User: The target is the TonB C-terminal domain-containing protein from Sphingomonadales.

Target sequence: MAGQGEVAVRAPSPDLSLANRPATPIGNPAAWVTPDDYPQDALHRGGQGTVAVAFMVDAQGTATQCRVTSTSGFRSLDVATCALIERRARYSPARDGQGRAIESTQMLRFRWEIDPSLKP

Starting binder: SEEVMRELARRPMRVTIELPDPKLVIDFRFDIKKKGYPVKVFFIYLDENGNVVKRLVGEGLWPVPESRLQ

In silico complex, binder last:
Amino acid sequence: MAGQGEVAVRAPSPDLSLANRPATPIGNPAAWVTPDDYPQDALHRGGQGTVAVAFMVDAQGTATQCRVTSTSGFRSLDVATCALIERRARYSPARDGQGRAIESTQMLRFRWEIDPSLKP
Amino acid sequence: SEEVMRELARRPMRVTIELPDPKLVIDFRFDIKKKGYPVKVFFIYLDENGNVVKRLVGEGLWPVPESRLQ
Repeated sequence: MAGQGEVAVRAPSPDLSLANRPATPIGNPAAWVTPDDYPQDALHRGGQGTVAVAFMVDAQGTATQCRVTSTSGFRSLDVATCALIERRARYSPARDGQGRAIESTQMLRFRWEIDPSLKP
Repeated sequence: SEEVMRELARRPMRVTIELPDPKLVIDFRFDIKKKGYPVKVFFIYLDENGNVVKRLVGEGLWPVPESRLQ
């Protein structure tokens, strides 16, 4: 222990209740997409489909480096999916065995539909 | 044409975000009789077998700006 003088405040101990946790979305993921986000050219052309993506969640919980891993077949839907994820997705970051925030890879699929049936 | 685009923008749309577990479906329903503002959004959580495990309804969270209805 330092006996004299000013001592810097120690960093808090890791929160072990969070140790070994995967990155998880925070807030409401439904807020990542609004009705206005459906690309207009896709609406005009009847574009629909599923976009698969991979992205990094950094230690601050921000989605970055989104890449399309499987195309919907419609470029504007593919581009919109990554743009929405990078702009709007927020995560509690993954944590290692010491409870420290670390980067992780996430994968999602967005399915875009026009005039869907009422059943999921 | 611009008229066609307005008609298409009033149609029901769904965006499903497939989270690893549970799967999230976001289902937007526009009520065009109320000037195109969305009045209900359904959030449907599915298990890996496609069974509904949770359902939520959000209201009034995504008003469509009047400029987007033209």

Expert: The structures and binding effects here, however plausible, are all computed predictions and not measurements.

User: Does the K23R/R29E/I44V variant improve binding to the target?

Expert: No, the prediction is a regression. In the starting binder, Lys23 has no steady contact, Arg29 grazes target Ser117 and Leu118, and Ile44 rests against target Pro120. The variant cannot be placed with confidence, and no single swap can be blamed.

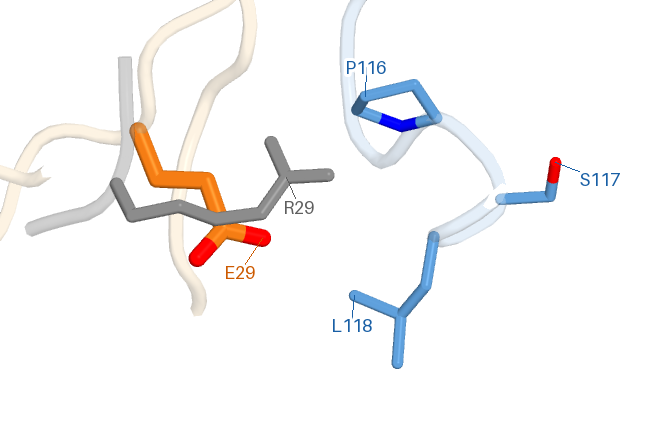
R29E overlaid on the earlier pose near target Pro116, Ser117 and Leu118, with the old side chain gray, the new one orange and target residues blue. Only one of the repeated predictions is pictured each time, with dashes for its possible hydrogen bonds; only those that persist from model to model count as bonds in the text.

User: If the starting binder acquires F43R, which way does binding move?

Expert: Upward, most likely, so this becomes the working design. Binder Phe43, in the third strand, packs against target Ala30, whereas arginine makes no lasting contact. Elsewhere, binder Met13 replaces Phe30 against target Pro35, and binder Arg68 gains a salt bridge to target Asp36. The benefit may come from these indirect adjustments.

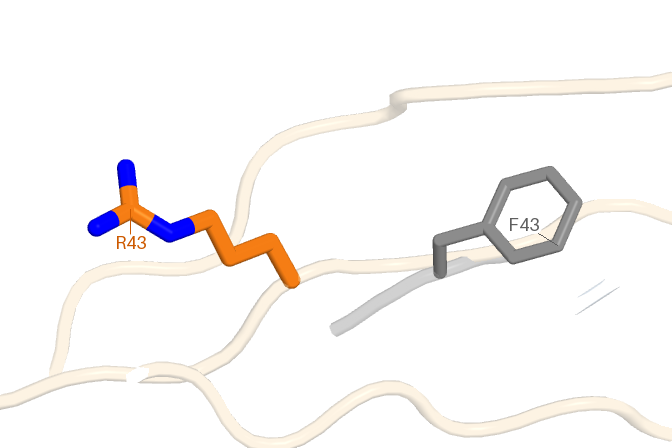
F43R with the old binder overlaid on the new pose, and no target residue close enough to draw.

User: Does R14T bind more tightly or more loosely than the working design?

Expert: Far more loosely, by prediction. Binder Arg14, in the first strand, pairs backbones with target Glu113, lies against that residue and hydrogen-bonds to the backbone of target Lys119. Threonine leaves the pose uncertain. It suits strands well, so the trouble is probably the loss of arginine's reach and positive charge.

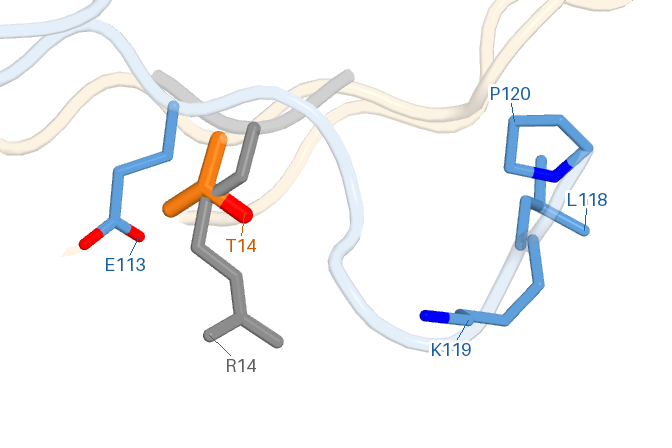
R14T beside target Glu113, Leu118, Lys119 and Pro120.

User: Is R29Y an improvement?

Expert: No, a large predicted regression. Binder Arg29, in the second strand, only brushes target Pro116, yet tyrosine yields no reliable pose. So faint a contact does not explain so large a drop.

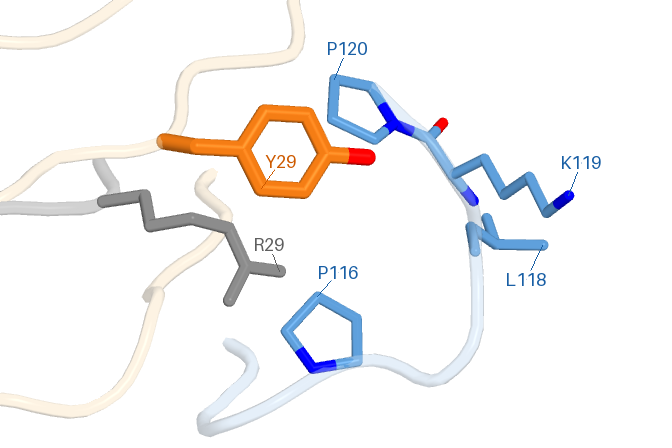
R29Y near target Pro116, Leu118, Lys119 and Pro120.

User: Suppose the working design takes P12Y. Where does binding go?

Expert: Downward, most likely. Binder Pro12, in the loop before the first strand, packs against target Asp115 and shares a backbone hydrogen bond with it. Tyrosine keeps the bond but leans on target Pro116, and the pose shifts. The binder's first helix gains contact with target Gln40 and Leu43, while binder Met13, Val15 and Leu24 lose target Leu43, Trp112 and Pro29, respectively. Proline's rigidity may help keep the sheet seated.

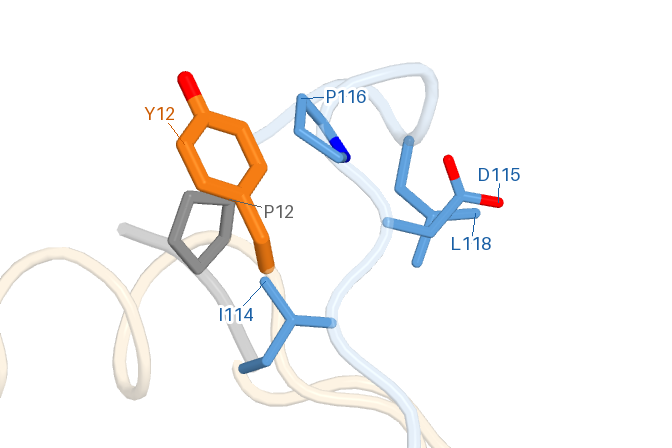
P12Y beside target Ile114, Asp115 and Pro116.

User: Is binding tighter or looser with R11M?

Expert: Much looser, as modelled. In the same loop, binder Arg11 hydrogen-bonds to the backbone of target Leu43 and packs against target Ile114. The methionine variant has no dependable placement. Its side chain is long but cannot donate a hydrogen bond, which suggests that arginine's polar tip matters.

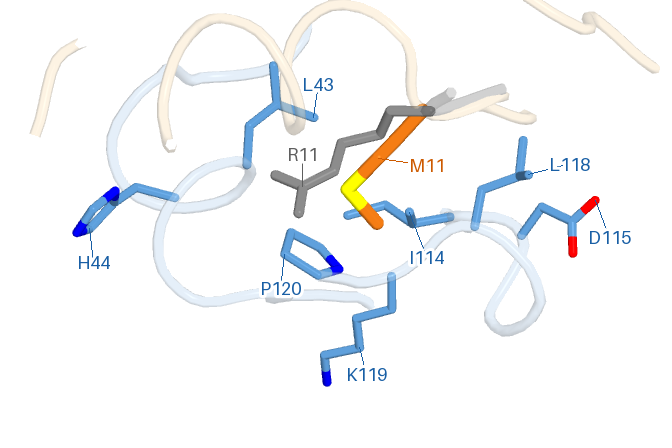
R11M among target Leu43, His44, Ile114 and Asp115.

User: Does R10N improve binding?

Expert: No, predicted binding is neither better nor worse, so Arg10 stays. At this position in the binder's first helix, neither arginine nor asparagine touches the target steadily, which probably makes the charge dispensable.

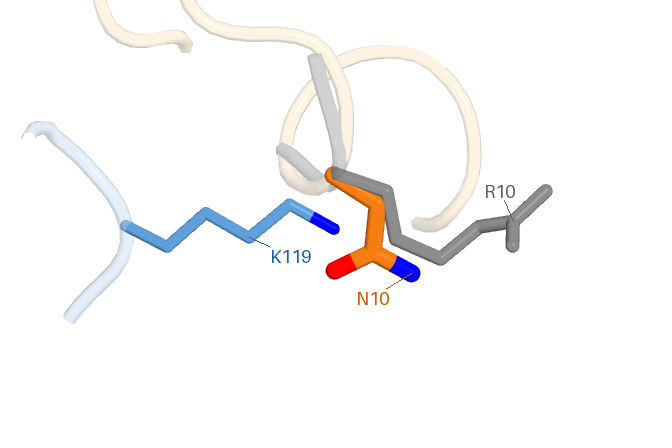
R10N near target Lys119.

User: Which direction would G58Y move binding?

Expert: Sharply downward, most likely. Binder Gly58, in the fourth strand, has no steady target contact, and with tyrosine the pose becomes doubtful. Contacts offer no explanation, though the fold may need glycine's small size or backbone freedom.

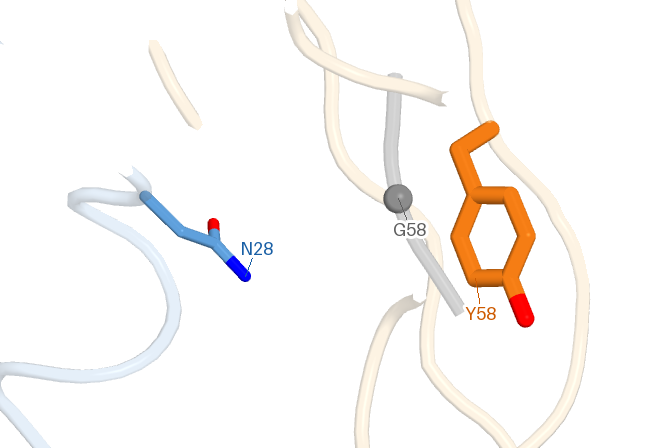
G58Y near target Asn28.

User: Does the E18H variant hold the target more tightly or more loosely?

Expert: More loosely, in the prediction. Binder Glu18, in the first strand, meets target Arg109 through a backbone hydrogen bond, packing and a salt bridge. Histidine keeps the bond and the packing but loses the salt bridge, pointing to the negative charge as the useful feature.

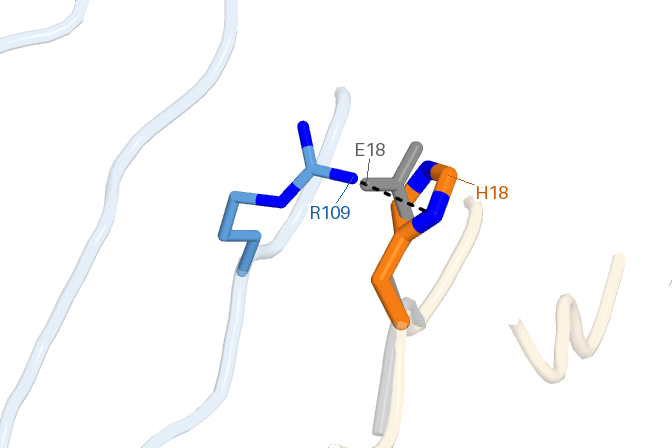
E18H beside target Arg109.

User: Is the I26V variant an improvement?

Expert: No, it is predicted to be far worse. Binder Ile26, in the second strand, sits against target Ala30, and valine gives no convincing pose. Alanine protrudes so little that the binder may need isoleucine's extra carbon to close the gap.

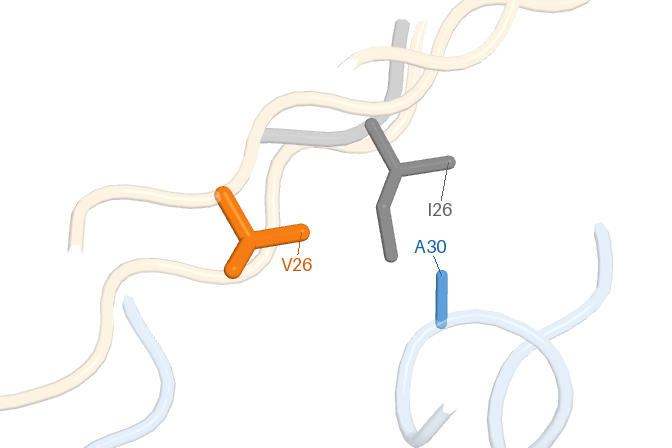
I26V overlaid on the earlier pose beside target Ala30.

User: If the working design acquires L19K, how does binding move?

Expert: Steeply downward, most likely. Binder Leu19, in the first strand, nestles against target Pro29 and Leu108. With lysine, the binding arrangement is unresolved, plausibly because a charge is costly among these nonpolar side chains.

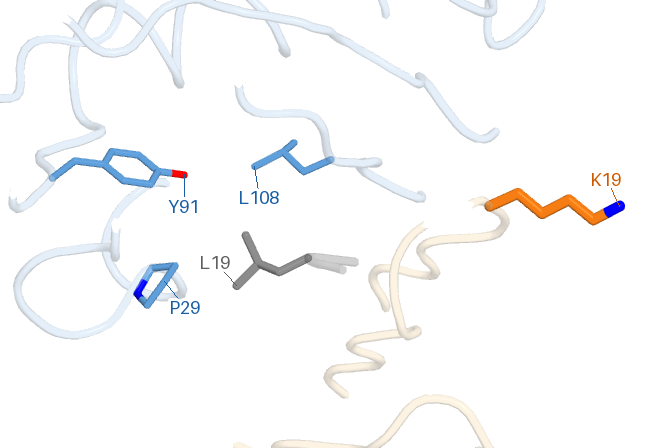
L19K overlaid on the earlier pose near target Pro29, Tyr91 and Leu108.

User: And L19W, tighter or looser than the working design?

Expert: Far looser, by prediction. Tryptophan is hydrophobic, but replacing the leucine that touches target Pro29 and Leu108 again leaves no trustworthy pose. Taken with lysine, this suggests that the site needs both nonpolar character and moderate size.

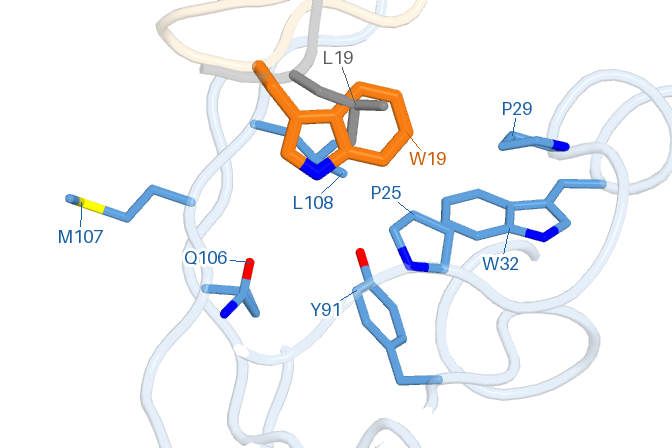
L19W among target Pro25, Pro29, Trp32 and Leu108.

User: Does V15T represent an improvement?

Expert: No, a large computed regression. Binder Val15, in the first strand, packs against target Val33 and Trp112, while the threonine variant cannot be positioned reliably. The shapes are nearly identical, so the likely cost is a hydroxyl facing a hydrophobic patch.

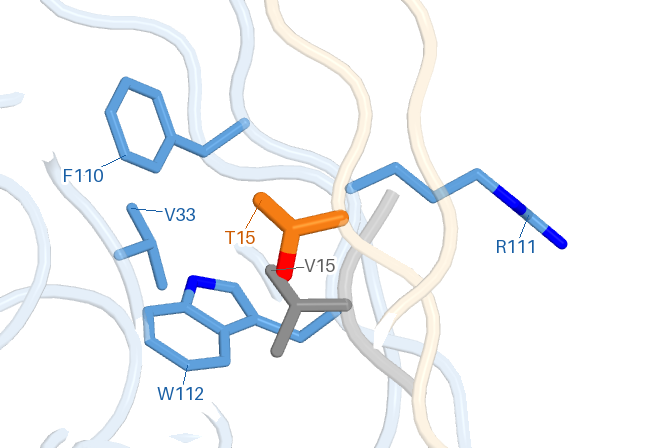
V15T among target Val33, Phe110, Arg111 and Trp112.

User: Which way does binding go with P38L?

Expert: Strongly upward, most likely, and the swap joins F43R in the working design. Neither residue at this spot in the binder's third strand has a steady target contact. Elsewhere, binder Ile17 gains target Trp32 and binder Trp62 gains target Asp36, while binder Leu19 loses target Leu108. Leucine supplies the backbone NH that proline lacks, so a better-formed sheet is a possible cause.

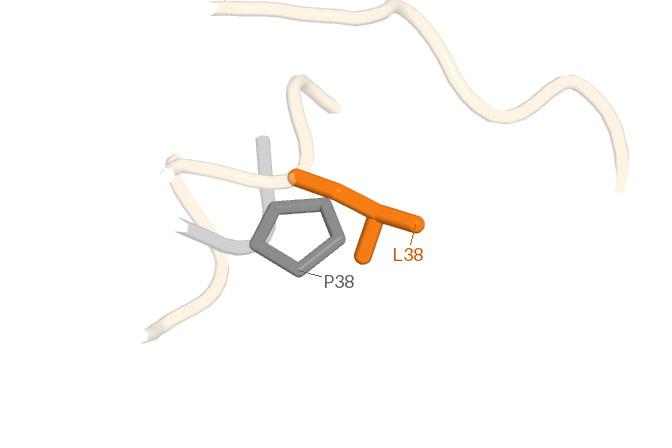
P38L, with no target residue close enough to draw.

User: Does P12G/L24M/V41I bind more tightly or more loosely than the working design?

Expert: More loosely, as modelled. Binder Gly12 keeps the backbone bond to target Asp115 but loses proline's packing there. Binder Met24 retains target Pro29 but gives up leucine's contact with Ala30, which binder Ile41 touches just as valine does. Binder Ile17 and Leu19 pick up target Pro29 and Leu108, respectively. The lost packing may outweigh those gains, but the swaps cannot be judged separately.

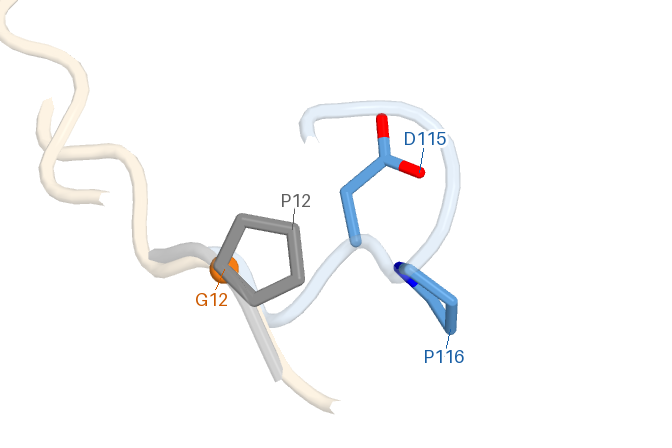
P12G beside target Asp115 and Pro116.

User: Is V41T an improvement?

Expert: No, predicted binding is about level, so Val41 stays. In the binder's third strand, threonine rests on target Ala30 as valine does, and binder Val39 gains target Pro35. This site seems to accept a hydroxyl much more readily than binder position 15.

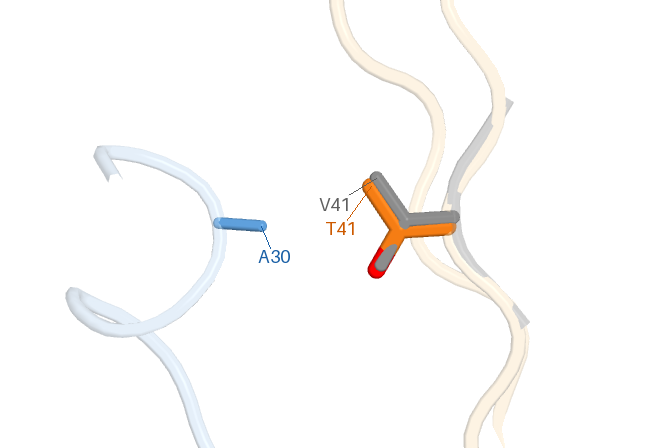
V41T beside target Ala30.

User: If the working design acquires F28Y, where does binding move?

Expert: Probably nowhere, and Phe28 is kept. This residue in the binder's second strand covers target Val33, Thr34 and Pro35. Tyrosine keeps the packing on Thr34 and Pro35 but meets Val33 through a hydrogen bond to its backbone, apparently an even trade.

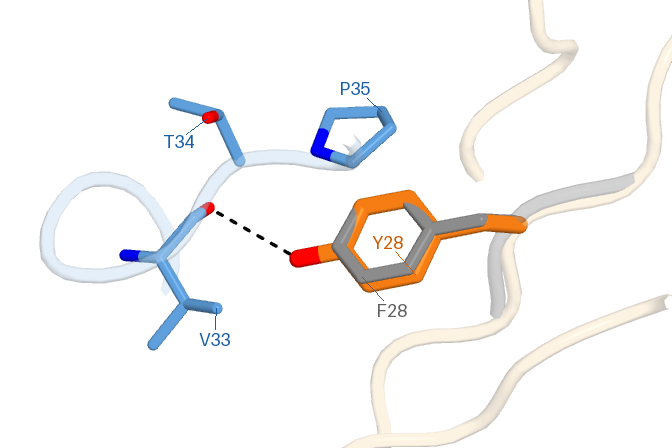
F28Y against target Val33, Thr34 and Pro35.

User: Is P22G/V25T/K40Q tighter or looser?

Expert: Tighter, by prediction, and all three swaps enter the working design. These positions in the binder's second and third strands lack steady target contacts both before and after. Binder Ile17 trades target Trp32 for Pro29, while binder Leu19 loses target Pro25 and binder Leu24 loses target Ala30. These changes do not explain the gain, and no swap can be credited alone.

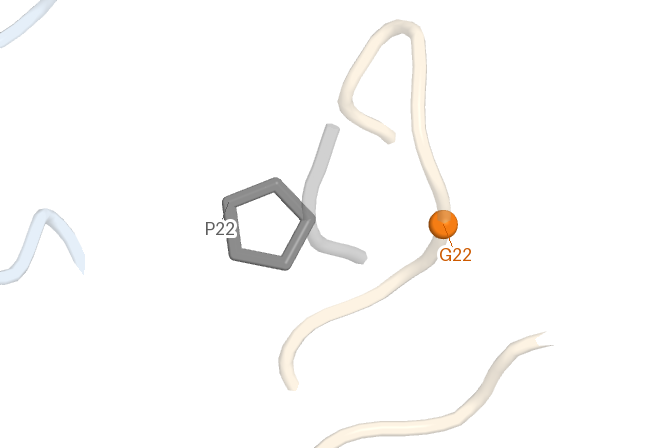
P22G, with no target residue close enough to draw.

User: Does R14K/V15Q/I17V improve binding?

Expert: No, a large regression is predicted. Along the binder's first strand, Lys14 keeps arginine's backbone bond and packing with target Glu113 but loses Pro116. Binder Gln15 takes valine's place against target Val33 and Trp112, and binder Val17 keeps target Phe110 but loses isoleucine's contact with Pro29. Binder Arg11 trades its hydrogen bond to target Leu43 for packing on Leu43 and His44, and binder Asp27 reaches target Leu118. A polar residue at position 15 echoes V15T, though any of the swaps could contribute.

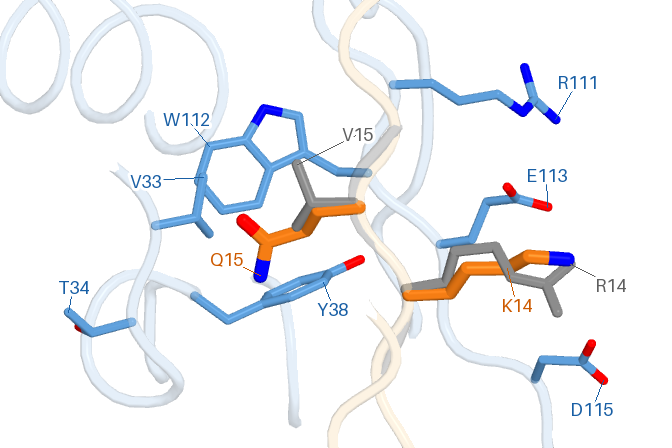
R14K and V15Q near target Val33, Trp112, Glu113 and Asp115.

User: Which design is best overall?

Expert: The one carrying P22G/V25T/P38L/K40Q/F43R. It has a confidently modelled interface and is predicted to bind far better than the starting binder.

Final sequence: SEEVMRELARRPMRVTIELPDGKLTIDFRFDIKKKGYLVQVFRIYLDENGNVVKRLVGEGLWPVPESRLQ

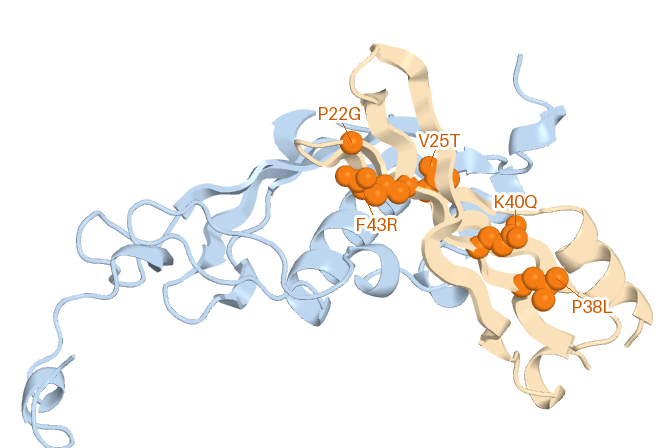
The final complex, with the target pale blue, the binder pale orange and side chains that differ from the start as orange spheres.

User: What does this target want from a binder?

Expert: The predictions favor a strand that pairs with the target's own, with binder Pro12, Arg14, Thr16 and Glu18 making backbone hydrogen bonds to target Asp115, Glu113, Arg111 and Arg109, respectively. They prefer proline at binder position 12, arginine at 11 and 14, and a negative charge at 18 opposite target Arg109. Binder Arg68 adds a salt bridge to target Asp36.

Beside that pairing, they favor closely fitted hydrophobic side chains: binder Met13 on target Pro35, Tyr38 and Leu43, binder Val15 on target Val33 and Trp112, and binder Ile17 on target Pro29 and Phe110. Binder Leu24, Ile26 and Val41 cover target Pro29 and Ala30, while the aromatic binder residues Phe28, Tyr37 and Trp62 gather around target Pro35. Tyrosine is tolerated at binder position 28, as is threonine at 41.

The predictions argue against polarity at binder position 15, a shorter side chain at 26, lysine or tryptophan at 19, and tyrosine at 12, 29 or 58. They also favor leucine over proline at binder position 38 and arginine over phenylalanine at 43. None of the retained new side chains touches the target steadily, which suggests that the residues supporting the binding face deserve as much attention as those on it.